Fitting a nanobody to an ASCH domain-containing protein

How do you hold a protein surface where oily and charged side chains lie side by side? Our target, an ASCH domain-containing protein, poses that problem: valine, leucine and proline share the site with acidic groups and an arginine. Covering the oily parts is useful, but a charge stripped of its water needs a new partner. Every structure and every effect on binding here is computed by a prediction model, and none is measured in a laboratory.

The target: MTDHQSLPRAEFGFPGPLRDRLVAAVLSGAKTTTTSLAVGYRVAGEPLPQVGGRSVLVDSAERPLAVLETVEVRVLPLGHVELAHAVDEGEGHATLAAWRADHEAFWHSPELRASLGDPEFTVDDGTEVVTERFRVERRL

The starting nanobody: EVQLVESGGGVVQPGGSLRLSCVASRIPVSLLTMAWYRQTPGNQRDWLATILANGIAYYADSVKGRFTVSRDNAKNTVYLQMNSLRPEDTALYYCRDQFRKYWGQGTLVTVSS

Backbone model:
Amino acid sequence: MTDHQSLPRAEFGFPGPLRDRLVAAVLSGAKTTTTSLAVGYRVAGEPLPQVGGRSVLVDSAERPLAVLETVEVRVLPLGHVELAHAVDEGEGHATLAAWRADHEAFWHSPELRASLGDPEFTVDDGTEVVTERFRVERRL
Amino acid sequence: EVQLVESGGGVVQPGGSLRLSCVASRIPVSLLTMAWYRQTPGNQRDWLATILANGIAYYADSVKGRFTVSRDNAKNTVYLQMNSLRPEDTALYYCRDQFRKYWGQGTLVTVSS
Repeated sequence: MTDHQSLPRAEFGFPGPLRDRLVAAVLSGAKTTTTSLAVGYRVAGEPLPQVGGRSVLVDSAERPLAVLETVEVRVLPLGHVELAHAVDEGEGHATLAAWRADHEAFWHSPELRASLGDPEFTVDDGTEVVTERFRVERRL
Repeated sequence: EVQLVESGGGVVQPGGSLRLSCVASRIPVSLLTMAWYRQTPGNQRDWLATILANGIAYYADSVKGRFTVSRDNAKNTVYLQMNSLRPEDTALYYCRDQFRKYWGQGTLVTVSS
């Protein structure tokens, strides 16, 4: 029995091309950070991530690929997310503006709004986000 | 559900100070992340400052060093202390909790000579 079967799942984006790219970026080492909406944890009834916490990276078919360990967590306004964090998200953004535009498109998508139960959900610089830095502890 | 009422706005000269109040009901402010925003006619609301439930505060660059957010748990109130006010600070000011469901009426601040 391996420990990872009881760990929460790390699901980047929705299943499909975006998740596939993000998973590849994690496994290559290009992606070591992520940003999520604090409200998402509250709506899902889930605790915030904590330093030392472990999770299982899954692909679009929900197959476990790696165990991740969270090494840094911050709760802060969206307008305070730093460029170094955005670059380390591994999506190829060179500026905060490009990073922001992509994340706003995702956060304002019908799928994300439905998951929050808010069809008019929008973000701004005061929106509470959770940033994480993580490492691949082991591959599965 | 949290109800929030803003007050403390008024007319002040450039360089002056005002303290805005956001009185919360139904939920203690010590459990809330609270933020201040402002809005001028025809524009979207701008975020100014946030105080997290744990007491950590963040500020927009435009007000950092001039505005301070704080709270008084006994009065269930969050404050925005605004110093060194400028004409461009003229706006309708709002507070908002972490649930982000509603905007109140706001409180008007006018900075003019």

Numbering runs sequentially along each chain, without an antibody scheme. At the outset, the binder's framework lays W47 against the target's P77, H80, D125 and G126, and hydrogen bonds Y37 to the target's D124. The three binding loops, CDR1 to CDR3, supply the other contacts, including a salt bridge from the binder's R100 to D124. Each step changes the binder and is compared with the baseline, the best design so far.

We begin in CDR2 with Y to N at position 58. The tyrosine hydrogen bonds to the backbone of the target's V75 and rests against L76, P77 and H80. According to the prediction, the change makes the binder worse at holding the target. No reliable arrangement of the complex emerges. Asparagine can hydrogen bond, but probably lacks the ring's reach and breadth.

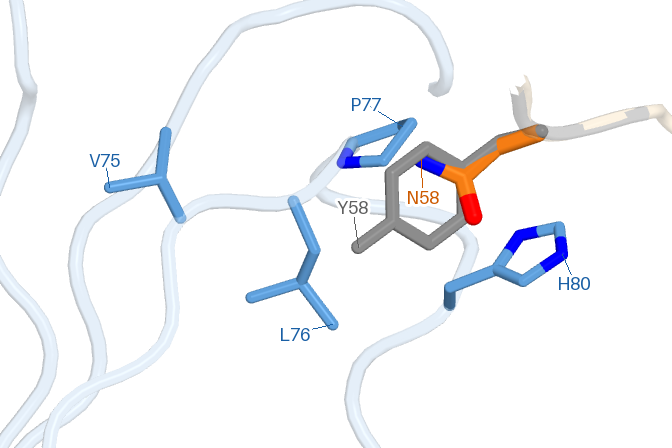
Y to N at position 58, overlaid on the earlier pose near V75, L76, P77 and H80, with the old side chain gray, the new one orange and target residues blue. Each close-up shows one of several predicted models, with close polar atoms joined by dashes; the text counts only contacts that most of the models share.

Now Q to E at position 98, in CDR3. The glutamine lies against the target's R42 and hydrogen bonds to it through its own backbone. The binder bearing glutamate is predicted to underperform the baseline, and its placement becomes uncertain. An acid beside an arginine sounds attractive, but the target's E128 is also nearby and may repel it.

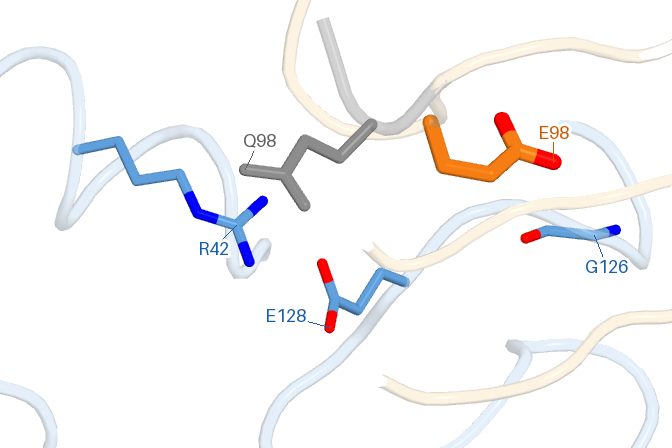
Q to E at position 98, with the target's R42, G126 and E128.

Next is Y to E at position 58, again replacing the ring that covers the target's L76, P77 and H80. Predicted binding after this change is weaker, with no dependable pose. A carboxylate is likely a poor cover for leucine and proline, and it cannot donate a hydrogen bond to a backbone carbonyl.

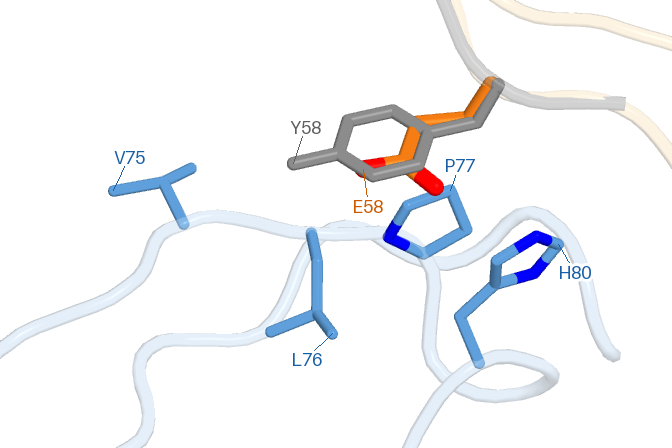
Y to E at position 58, overlaid on the earlier pose beside the target's V75, L76, P77 and H80.

Take the opposite charge, Y to K at position 58, in place of the same tyrosine contacts. If lysine is introduced, binding is expected to weaken. Again the model cannot settle the complex. Since both charges and a neutral amide fare poorly, the likely common cause is the missing tyrosine.

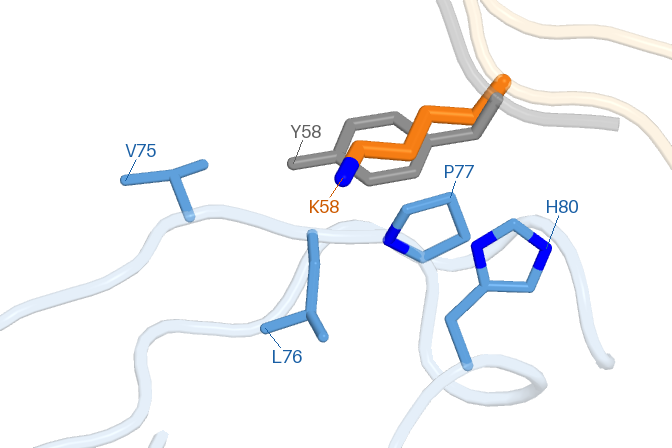
Y to K at position 58, with the target's V75, L76, P77 and H80.

Next door we have Y to Q at position 59. This tyrosine hydrogen bonds to the target's H80 through its backbone. The predicted affinity of the variant comes out about even with the baseline, so we keep the starting design. Glutamine makes the same bond, which suggests that the main chain does the work here.

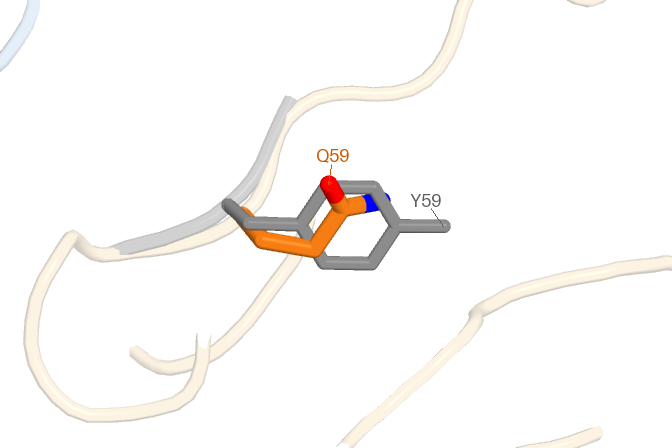
Y to Q at position 59, with no target residue near enough to draw.

Over in CDR1, consider T to N at position 33, where threonine sits against the target's E128. According to the prediction, this makes the binder better at holding the target. Asparagine keeps the contact and adds a hydrogen bond to E128, plausibly because its amide reaches a little farther and offers the carboxylate a donor. This becomes the baseline.

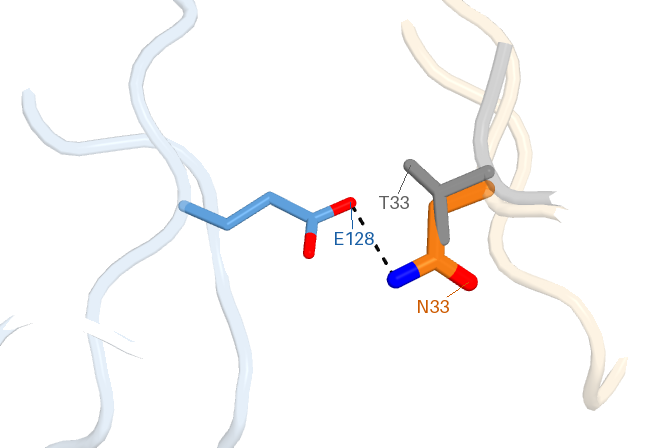
T to N at position 33, with the target's E128.

Then comes N to R at position 33, replacing the asparagine bonded to the target's E128. The binder bearing arginine falls far below the baseline in the prediction, and has no trustworthy pose. A salt bridge looks possible on paper, but arginine may simply be too long for a space that accommodates threonine and asparagine.

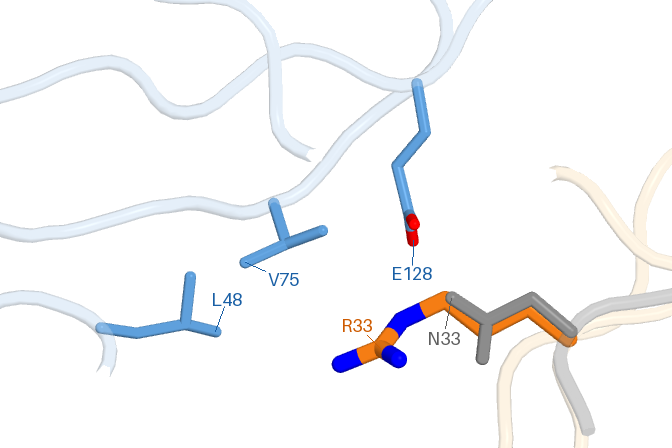
N to R at position 33, with the target's L48, V75 and E128.

Back in CDR3, we make R to N at position 100. The arginine paired with the target's D124 at the start, but has no consistent contact in the present baseline. Computed binding after the change is much stronger. Asparagine has no consistent contact either, so the contacts do not explain the gain. We carry it forward alongside N33.

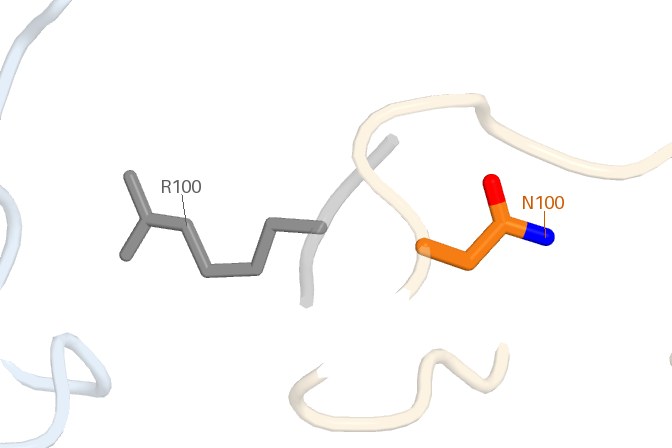
R to N at position 100, with the old binder overlaid on the new pose and no target residue near enough to draw.

The following step is K to H at position 101, where lysine just grazes the target's D118. If histidine goes in, the model expects binding to weaken. It makes no regular contact with the target. Being shorter and mostly uncharged, it may forfeit a loose attraction to the aspartate.

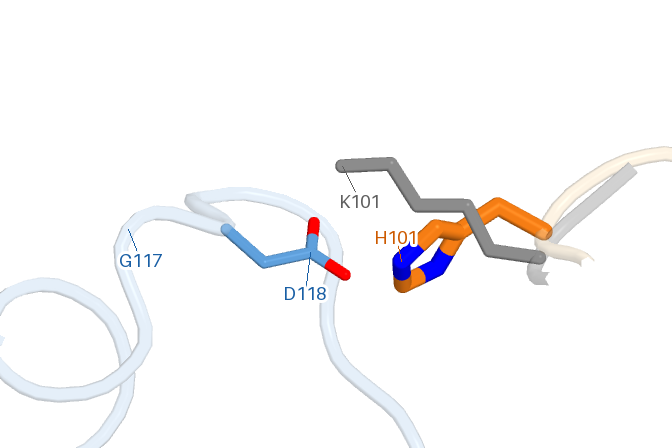
K to H at position 101, with the target's G117 and D118.

Now Q to L at position 98, where glutamine still lies against the target's R42 and bonds to it through the backbone. The variant's predicted affinity comes out far behind the baseline. Leucine loses R42 and settles against the target's E128, while the binder's F99 picks up the target's V39. A hydrocarbon against a carboxylate offers no hydrogen bond, which may outweigh the added packing.

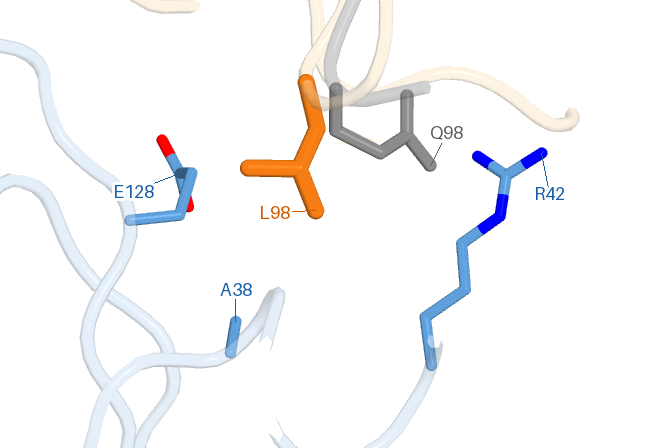
Q to L at position 98, with the target's A38, R42 and E128.

Nearby is R to G at position 96. This arginine has no lasting contact with the target. According to the prediction, glycine makes the binder far worse at holding on, and leaves its position in doubt. No lost contact accounts for this; perhaps the arginine supports CDR3, or glycine makes the loop too flexible.

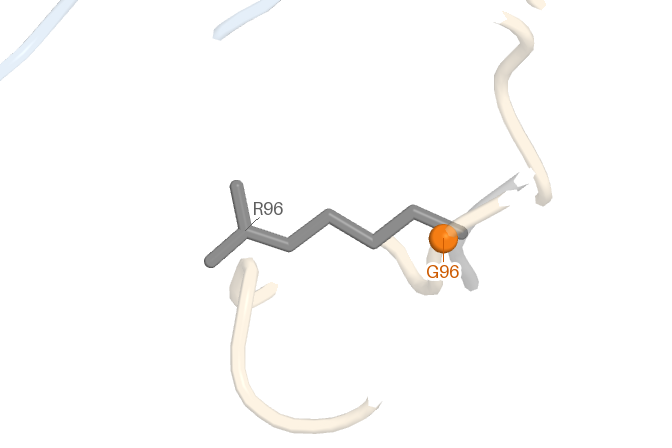
R to G at position 96, with no target residue near enough to draw.

In CDR2 we try T to G at position 50, where threonine only brushes the target's P77. The binder bearing glycine is predicted to underperform the baseline by a wide margin, with no convincing pose. So light a contact hardly explains that. The branched threonine may brace the strand or the neighboring side chains that meet the target.

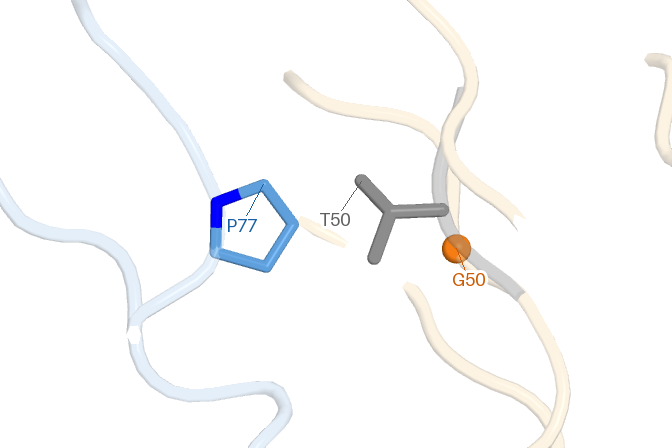
T to G at position 50, with the target's P77.

Further along that loop is A to T at position 57. The alanine has no steady hold on the target. Modelled binding after this change is stronger. Threonine has no steady hold either, but CDR3 rearranges its contacts: Q98 leaves the target's R42 to lie against E128 and hydrogen bond with it, and F99 gains the target's V39. The benefit seems indirect, by a route the contacts do not reveal. T57 joins N33 and N100 in the baseline.

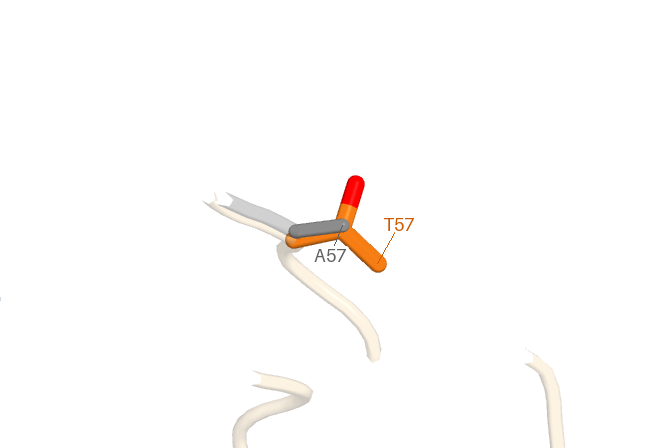
A to T at position 57, with no target residue near enough to draw.

In this new setting we repeat Q to L at position 98, with the glutamine now hydrogen bonded to the target's E128. If leucine is introduced, binding is predicted to weaken sharply. It still touches E128, but the hydrogen bond is gone and the binder shifts on the target. Together with the glutamate result, this suggests that the position suits a neutral, polar side chain.

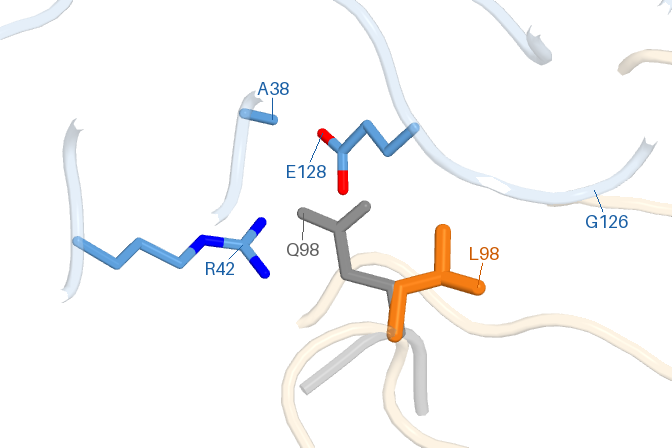
Q to L at position 98, with the target's A38, R42, G126 and E128.

Its neighbor is next, with F to D at position 99. The phenylalanine lies against the target's V39 and R42, on a helix. The computed affinity of this variant comes out far behind the baseline. Aspartate does form a salt bridge with R42, but it gives up V39 and brings negative charge close to the target's E128. The binder's Q98 also trades its E128 hydrogen bond for one to the backbone of the target's G126. The ion pair apparently cannot pay for all that.

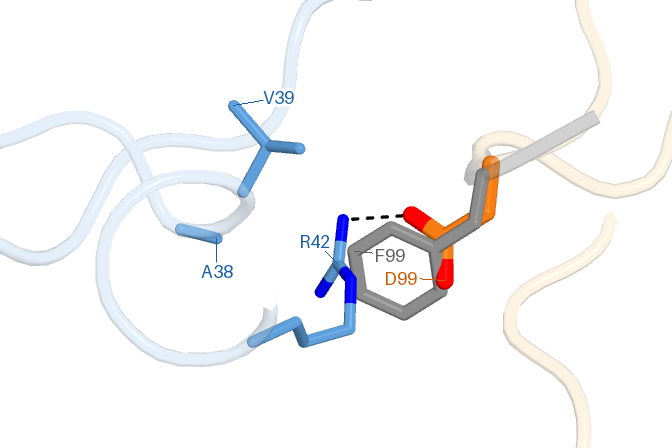
F to D at position 99, with the target's A38, V39 and R42.

We return to CDR1 for L to D at position 31, a leucine with no persistent target contact. According to the prediction, the change leaves the binder worse at holding the target. Aspartate makes no persistent contact either, yet Q98 swings from the target's E128 back to R42, and F99 loses the target's V39. This reverses the rearrangement that came with T57, so position 31 may influence how the loops sit.

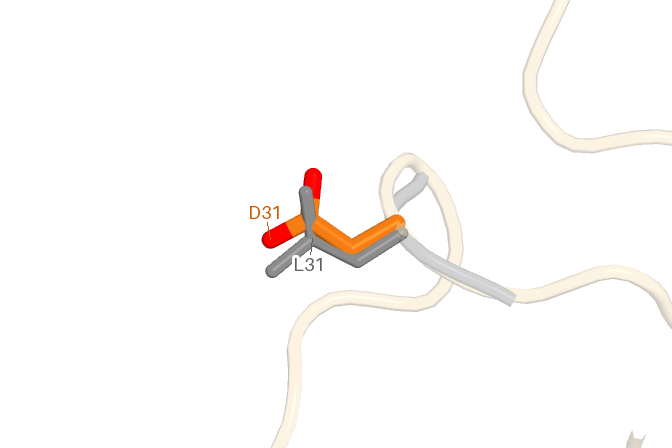
L to D at position 31, with no target residue near enough to draw.

Now Y to S at position 58, where tyrosine still bonds to the target's V75 backbone and covers L76, P77 and H80. The binder bearing serine is expected to do far worse than the baseline, and cannot be placed with confidence. Serine keeps a hydroxyl, but presumably needs the ring both to deliver it and to cover the patch.

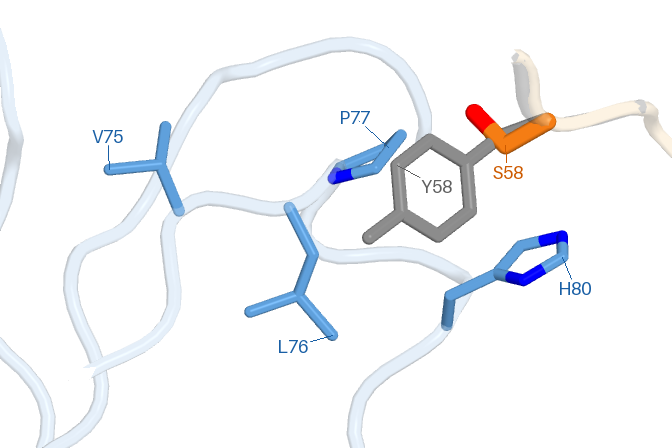
Y to S at position 58, overlaid on the earlier pose beside the target's V75, L76, P77 and H80.

Also in CDR2 is L to Y at position 52, where leucine lightly touches the target's V75 and E128. Predicted binding after the change is weaker. Tyrosine spreads over V75, L76, P77 and E128, but the binder's N33 loses its packing against E128, and Q98 loses both packing and hydrogen bond there. The larger ring probably crowds out better partners for that glutamate.

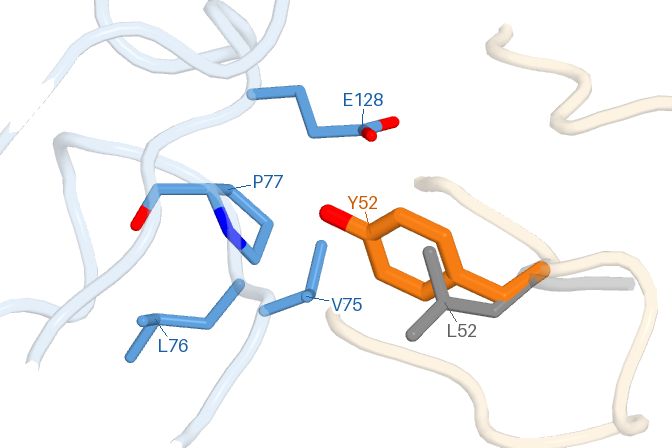
L to Y at position 52, with the target's V75, L76, P77 and E128.

The best design overall therefore carries T to N at position 33, R to N at position 100 and A to T at position 57. It is predicted to bind far better than the start, though confidence in its modelled interface is only moderate.

Its sequence: EVQLVESGGGVVQPGGSLRLSCVASRIPVSLLNMAWYRQTPGNQRDWLATILANGITYYADSVKGRFTVSRDNAKNTVYLQMNSLRPEDTALYYCRDQFNKYWGQGTLVTVSS

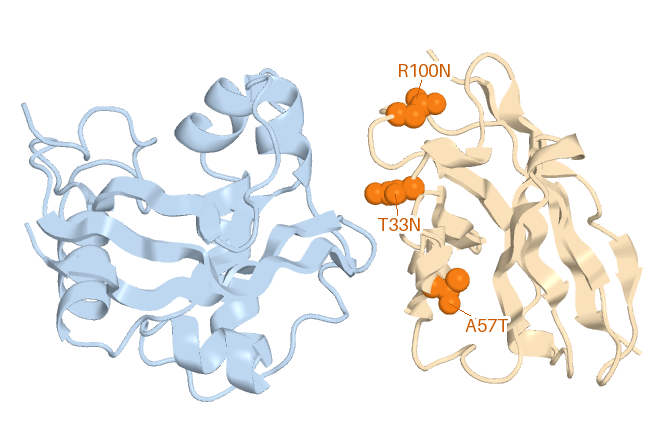
The whole final complex, with the target pale blue, the binder pale orange and side chains that differ from the start as orange spheres.

So what does this target want? The predictions favor aromatic cover for its oily patches: the binder's Y58 over L76, P77 and H80, bonded to the V75 backbone, and F99 against V39 and R42. The framework's W47 and Y37 keep their starting contacts, though neither was varied. At the target's E128, the predictions favor neutral amides that donate hydrogen bonds, supplied by N33 and Q98. Position 59 reaches H80 through its backbone and accepts glutamine as well as tyrosine.

Among binder positions with little direct contact, the models prefer N100 and T57, and favor keeping L31, T50, R96 and K101. They argue against small or charged replacements for Y58, acids at 98 or 99, leucine at 98, and bulk at 33 or 52. Above all, they favor leaving room beside E128 for its amide partners, even when another side chain offers a salt bridge or broader contact.